The site on this target, a DUF960 domain-containing protein from Neobacillus, poses a problem of mixed chemistry. A helix interleaves acidic side chains with hydrophobic ones, and beside it runs a strand with exposed backbone. A binder has to cover the greasy surface without stranding the charges around it.

Target sequence: MFEKEKNRFVTRSVDSEVPIEIQVLIWDFIDELKEKRQSEMDYLQVFQLTIQDGVQVIINTQEEPLKEDCIKVTVPKNKMLSTRIWVMDDGNYSTMLFPSDY

The starting binder, a nanobody: QVQLVESGGGLVQAGGSLRLSCAASGRIFSTYNMGWFRQAPGKEREFVAAIHKLFDITYYADSVKGRFTISRDNAKNTVYLQMNSLKPEDTAVYYCAAGKGFILASSVSSAAYWGQGTQVTVSS

Structure prediction before any mutation:
Amino acid sequence: MFEKEKNRFVTRSVDSEVPIEIQVLIWDFIDELKEKRQSEMDYLQVFQLTIQDGVQVIINTQEEPLKEDCIKVTVPKNKMLSTRIWVMDDGNYSTMLFPSDY
Amino acid sequence: QVQLVESGGGLVQAGGSLRLSCAASGRIFSTYNMGWFRQAPGKEREFVAAIHKLFDITYYADSVKGRFTISRDNAKNTVYLQMNSLKPEDTAVYYCAAGKGFILASSVSSAAYWGQGTQVTVSS
């Protein structure tokens, strides 16, 4: 689930609106979540992005089983985002998308 | 073979500053994210800071945020840890690490390579 590189896509909306730094960060976060959660990784990963005190905060959640993890990172100020992003795995491919892209 | 070499440790008074360096081979430096961990006597090794291999993305443990700054010099294959406003609780052996992760502030097991460590002692 959520296999690297050849099986990872972003929607056109995400590619145009989300800086590459944030896209890479979300994929890196997925990689570490896979290692931590193992077989308990859910097919839908929800990322709530907020900007707090000049840092990028990203809260990840999944529903089954219910899990939450949070990271705080420093990226260039002009690259920070406040938005919601999904990453969905369909068995073969993983896609990063806005909820409105679904 | 020694692949990561730390330097810059020492004794400093509380409130002082130190700058640690970690020299890496070019292959390690271009392949992995770089980070710093520390271990105080009788405690588990803990994450301090990391920097992404390609992008200007940095990560800090809450205990050092605002006081420590990680940076890199690609021409020298070197990562730095600038430590300001040092406290006695910062006393530890500081280890340079290279690995694929470091975002969840969590896993010593995420590191593929470790340096030998450099002692930092902060006196009150």

Residues are numbered sequentially along each chain, not by an antibody scheme. Every structure and every reported effect comes from prediction rather than measurement.

At the start, the binder's CDR2 loop lies across one end of the helix and the strand, with H52 hydrogen-bonded to target D28 and T58 pairing its backbone with target T74. CDR3 offers backbone hydrogen bonds to target E32. Each trial is compared with the parent sequence, the best design up to that point.

## Trial 1: positions 55, 56 and 57

The mutations are F to I at position 55, D to T at position 56 and I to K at position 57. In the parent sequence, F55 rests on target I20, E21 and V24, D56 on P76, and I57 on E21 and V75. In the prediction, the trio appears to compromise binding severely. The variant cannot be placed reliably, so its contacts are unknown. Losing a ring and putting a charge near hydrophobic surface could both hurt, but the effects cannot be separated.

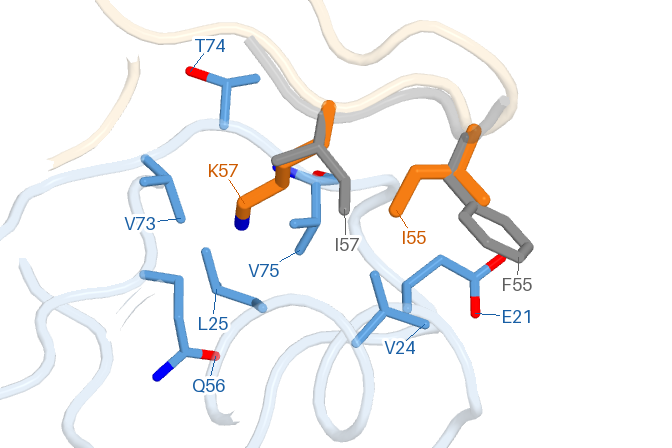
F to I at position 55 and I to K at position 57, laid onto the earlier pose near target E21, V24 and V75, with old side chains gray, new ones orange and target residues blue. Here and below, any dashes link polar atoms that lie close in one sampled model; some don't hold up in repeat predictions, and the text doesn't count them.

## Trial 2: position 102

Binder F102 hydrogen-bonds to target E32 through its backbone. Checked in silico, F to I at position 102 looks like a major downgrade. I102 only grazes E32, binder L104 leaves target L33 and D69, and binder K65 and K100 approach the like charges of target K72 and K4. A side chain can evidently matter even when its contact is through backbone, perhaps by shaping the loop.

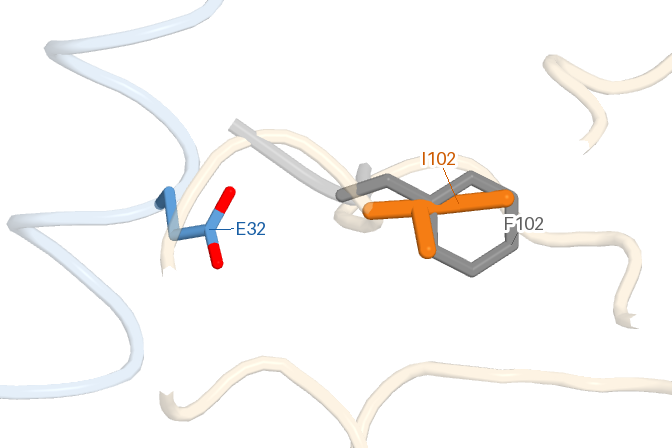
F to I at position 102, with target E32.

## Trial 3: position 101

Binder G101 only brushes target E32. When G to I at position 101 is introduced, the modelled complex is weaker. I101 gains contact with target D31 and E32, but binder F102 loses its hydrogen bond to E32 and I103 its packing there. A side chain that branches so close to the backbone may distort the neighbors' grip.

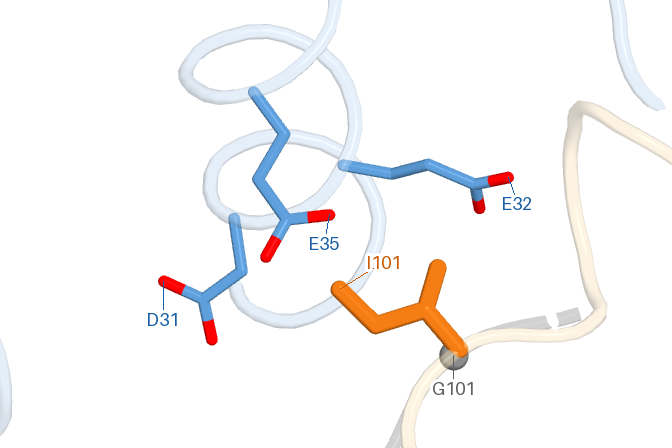
G to I at position 101, with target D31, E32 and E35.

## Trial 4: positions 53, 101 and 104

This trial combines K to R at position 53, G to R at position 101 and L to F at position 104. Binder K53 has no lasting contact, G101 brushes target E32, and L104 lies against F29, E32, L33 and D69, with a backbone bond to E32. For this variant, the predicted strength of binding grows, and it becomes the parent sequence.

R53 forms a salt bridge with target D28, R101 forms one with E32, and F104 covers L25, D28, F29, E32 and I71. Arginines suit an acidic helix and a ring suits its hydrophobic patches, though this trial cannot apportion the credit.

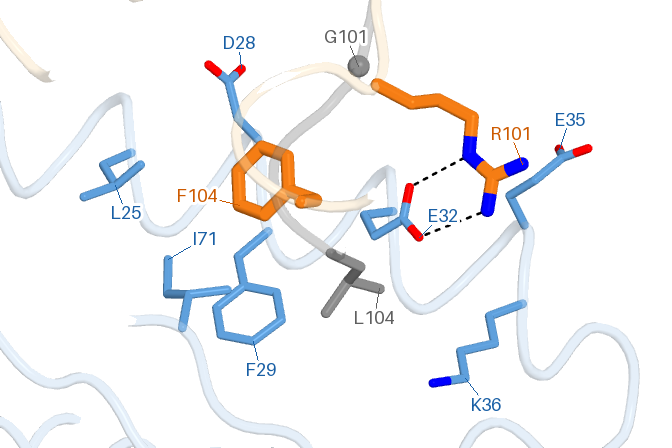
L to F at position 104 and G to R at position 101, with target L25, D28, F29, E32 and I71.

## Trial 5: position 108

Binder V108, in CDR3, has no persistent contact with the target. By the calculation, V to T at position 108 appears to compromise binding badly. T108 makes none either, yet the bridge from binder R53 to target D28 disappears and F104 leaves target L25. Threonine is a polar near-match for valine in shape, so hydrophobic support within the binder may have been lost.

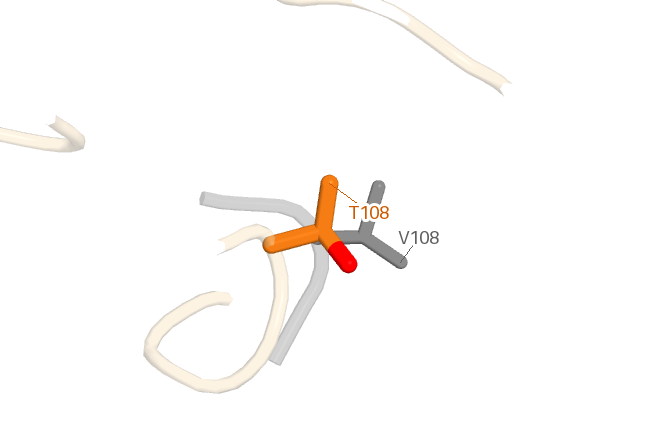
V to T at position 108, with the old binder laid onto the new pose and no target residue near enough to draw.

## Trial 6: position 54

Binder L54 lightly touches target V24. Tested computationally, L to D at position 54 looks like a steep downgrade. D54 holds no contact, the binder shifts on the target, and R53 loses its bridge to target D28. A new negative charge near an acidic helix is a plausible cause.

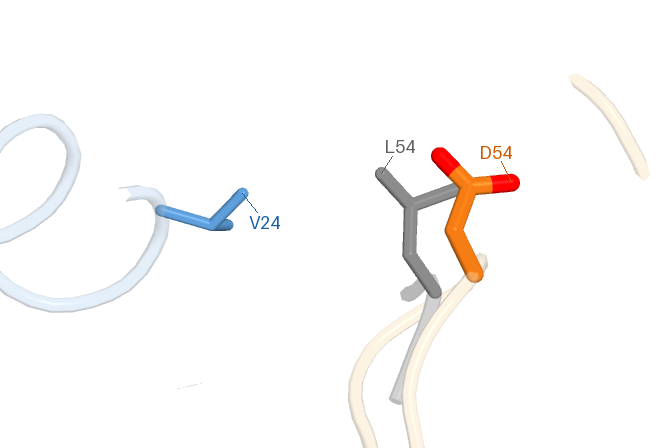
L to D at position 54, with target V24.

## Trial 7: position 99

Binder G99 makes no regular contact with the target. With G to L at position 99, the predicted complex is tighter, and the mutation joins the parent sequence. L99 also stays off the target. Elsewhere, binder Y59 gains target I71 and V73, R101 trades its salt bridge with E32 for packing, and F104 leaves L25 and D28. The benefit seems indirect, perhaps from steadying CDR3.

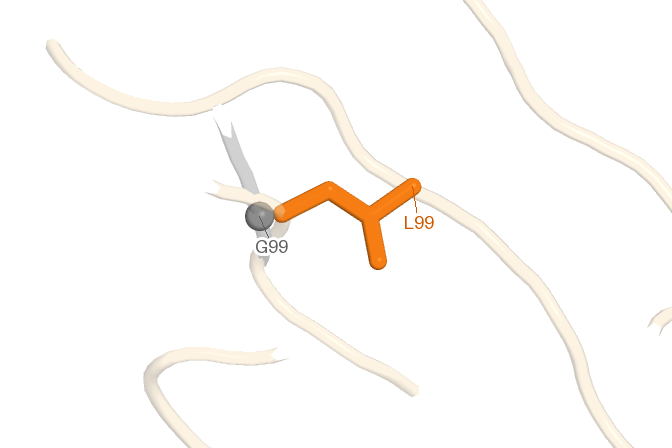
G to L at position 99, with no target residue near enough to draw.

## Trial 8: position 101

Binder R101 now rests on target E32 and forms a salt bridge with E35. For the variant with R to S at position 101, the computed strength of binding persists, and the parent sequence stays. S101 still touches E32 but has no bridge. That ion pair apparently adds little, as is common when charges are well solvated.

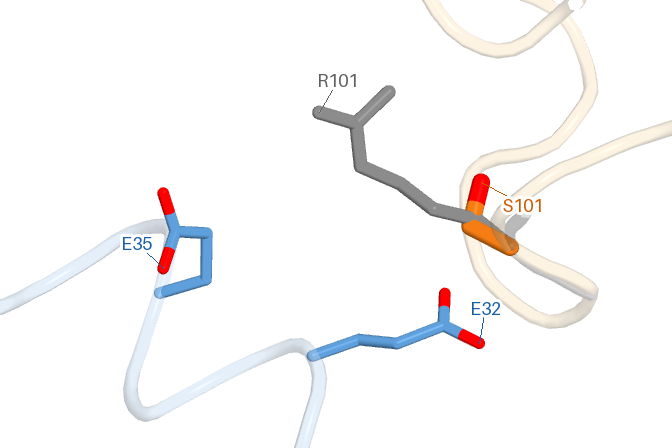
R to S at position 101, with target E32 and E35.

## Trial 9: position 55

Binder F55 covers target I20, E21 and V24. In the model, F to L at position 55 appears to compromise binding. L55 keeps E21 and V24 but misses I20, and binder R53 loses its bridge to target D28. Leucine is hydrophobic too, but probably too small to span this patch.

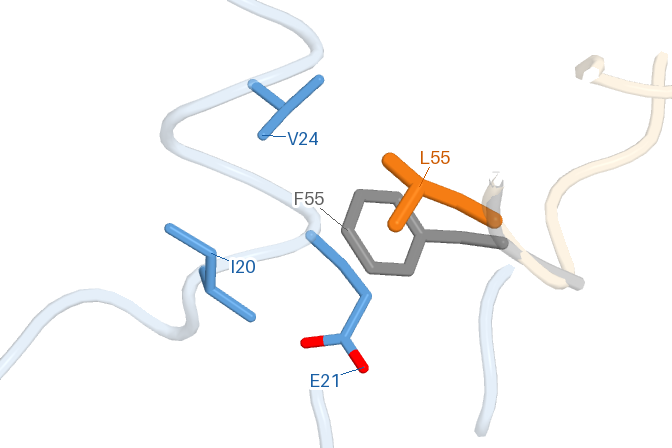
F to L at position 55, with target I20, E21 and V24.

## Trial 10: positions 57, 59 and 103

The mutations are I to M at position 57, Y to H at position 59 and I to S at position 103. Binder I57 touches target E21, L25, V73 and V75, and Y59 touches I71 and V73. I103 sits among L25, D28, F29, E32 and I71, with a backbone bond to E32. In silico, the set looks like a large downgrade.

M57 loses V73, H59 only skims K72 and V73, and S103 keeps its backbone bond but packs against just F29 and I71. Thinner hydrophobic cover between helix and strand is the likely cost, though no single mutation can be blamed.

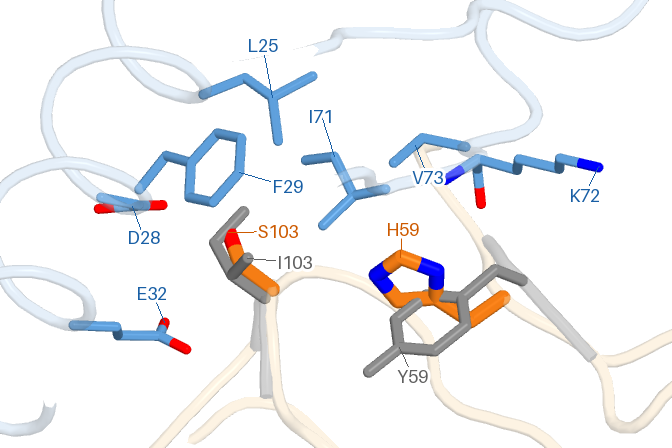
I to S at position 103 and Y to H at position 59, with target L25, F29, E32, I71 and V73.

## Trial 11: position 57

Binder I57 reaches target E21, L25, V73 and V75. When I to P at position 57 is introduced, the modelled complex is weaker. P57 keeps only L25 and V75, and binder I103 loses target L25. Proline's compact ring probably fills less of the space, and it may constrain the backbone beside T58.

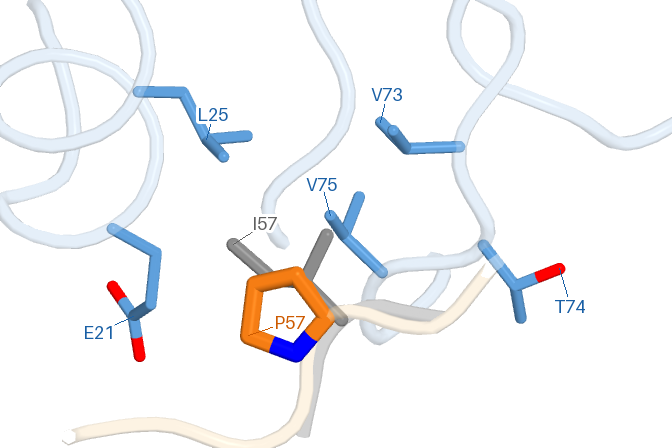
I to P at position 57, with target E21, L25, V73 and V75.

## Trial 12: position 104

Binder F104 now lies against target E32, L33, K36 and D69, with a backbone bond to E32. For F to L at position 104, a return to the starting residue, the predicted strength of binding shrinks sharply. L104 keeps the bond and touches E32 and K36, but loses L33 and D69. This isolates one mutation from trial 4 and suggests that, in this background, the ring's reach matters.

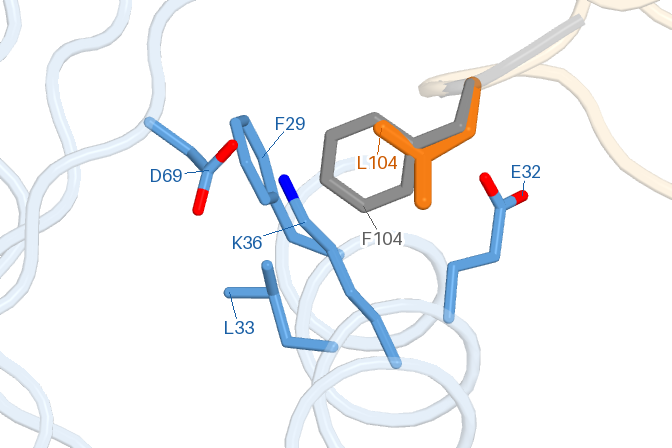
F to L at position 104, with target E32, L33, K36 and D69.

## Trial 13: position 105

Binder A105 has no steady partner on the target. According to the prediction, A to G at position 105 appears to boost binding, and it is carried into the parent sequence. G105 has no partner either, so the contacts do not explain the gain. Glycine may let the backbone turn more comfortably after F104.

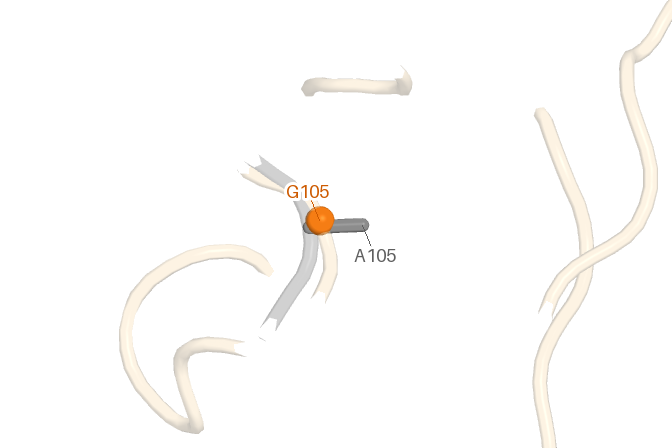
A to G at position 105, with no target residue near enough to draw.

## Trial 14: position 57

In the updated parent sequence, I57 touches target E21, V73 and V75. Checked in silico, I to L at position 57 looks like a wash, and isoleucine stays. L57 exchanges V73 for L25, while binder Y59 also loses target V73. Either isomer seems to supply enough hydrophobic bulk.

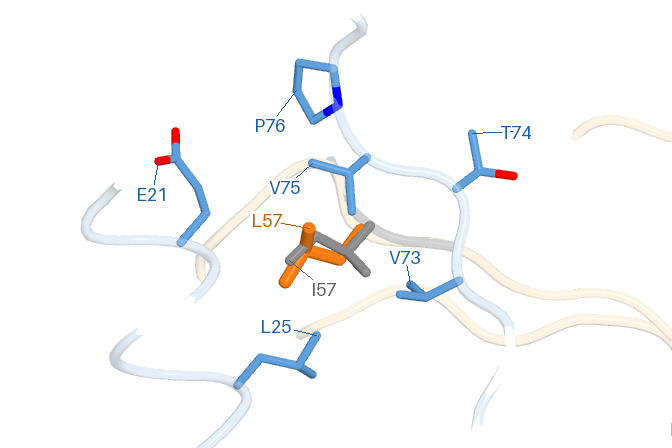
I to L at position 57, with target E21, L25, V73 and V75.

## Trial 15: position 104

Binder F104 still bonds to target E32 and packs against E32, L33, K36 and D69. With F to K at position 104, the computed complex is much weaker. K104 scarcely meets E32, binder F102 loses its bond to E32 and its contact with V73, and R53 lets go of target D28. Despite the acids nearby, this spot seems to need a broad nonpolar surface, which lysine lacks.

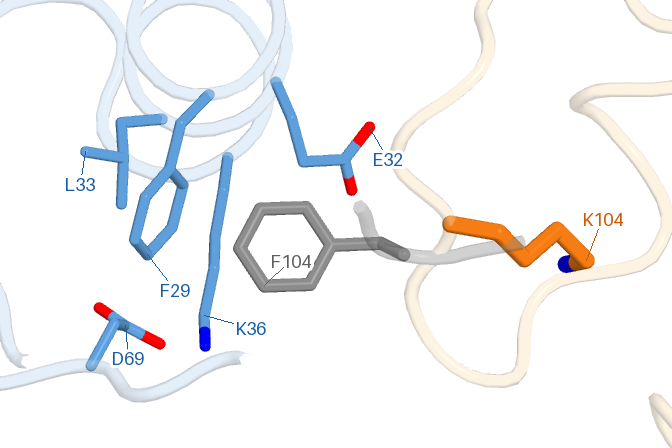
F to K at position 104, with target E32, L33, K36 and D69.

## Trial 16: position 101

Binder R101 touches target E32 and bridges to E35. For the variant with R to G at position 101, the predicted strength of binding persists, and arginine is retained. G101 merely brushes E32. Together with trial 8, this suggests that the arginine is dispensable here.

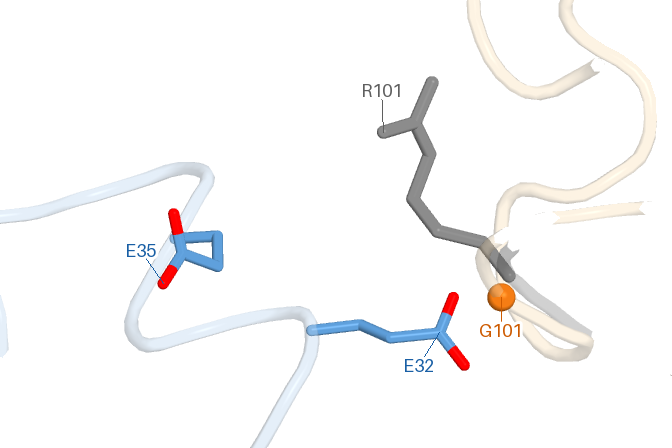
R to G at position 101, with target E32 and E35.

## Trial 17: positions 55, 59 and 103

This trial combines F to Y at position 55, Y to F at position 59 and I to N at position 103. Binder F55 covers target I20, E21 and V24, and Y59 covers I71 and V73. I103 contacts L25, D28, F29, E32 and I71, and bonds to E32. In the model, the combination appears to compromise binding greatly.

Y55 loses E21, F59 touches only K72, and N103 hardly reaches E32. Binder H52 and R53 both release target D28. A polar residue at 103 is a reasonable suspect, as in trial 10, but neither trial isolates it.

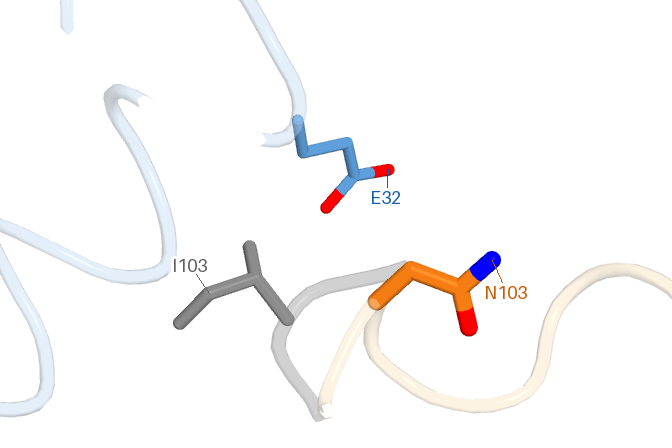
I to N at position 103, with the old binder laid onto the new pose beside target E32.

## What this target wants

The best design is the parent sequence from trial 13, carrying R53, L99, R101, F104 and G105. It has a confidently modelled interface and is predicted to bind far better than the start.

Final sequence: QVQLVESGGGLVQAGGSLRLSCAASGRIFSTYNMGWFRQAPGKEREFVAAIHRLFDITYYADSVKGRFTISRDNAKNTVYLQMNSLKPEDTAVYYCAALKRFIFGSSVSSAAYWGQGTQVTVSS

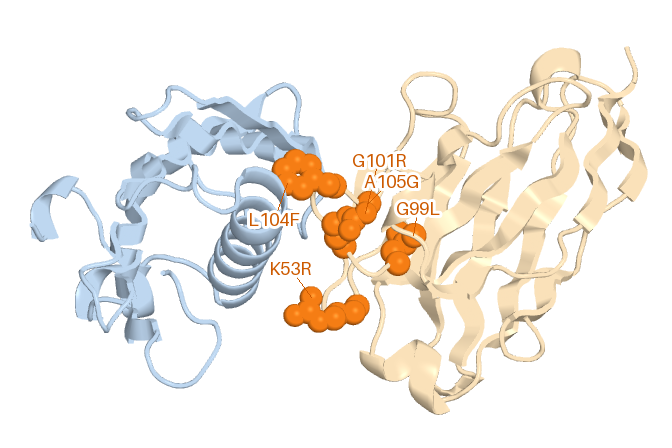
The final complex, with the target pale blue, the binder pale orange and side chains that differ from the start as orange spheres.

The predictions favor hydrophobic cover of the helix and strand. On the binder, that means phenylalanine at 55 over target I20 and V24, isoleucine or leucine at 57 by target V75, and phenylalanine at both 102 and 104. Binder Y59 and I103 complete the cover around target I71, though they are only ever changed in combination.

Polar anchors accompany this packing: binder H52 and R53 on target D28, T58 on the backbone of target T74, and the backbone of 102 to 104 on target E32. The R53 bridge disappears in several variants predicted to be weaker, but its own contribution is untested. Position 101 accepts arginine, serine or glycine. Away from the target, the predictions favor L99, G105 and V108, possibly for loop shape.

They disfavor aspartate at 54, leucine at 55, proline at 57, isoleucine at 101 or 102, leucine or lysine at 104, and threonine at 108.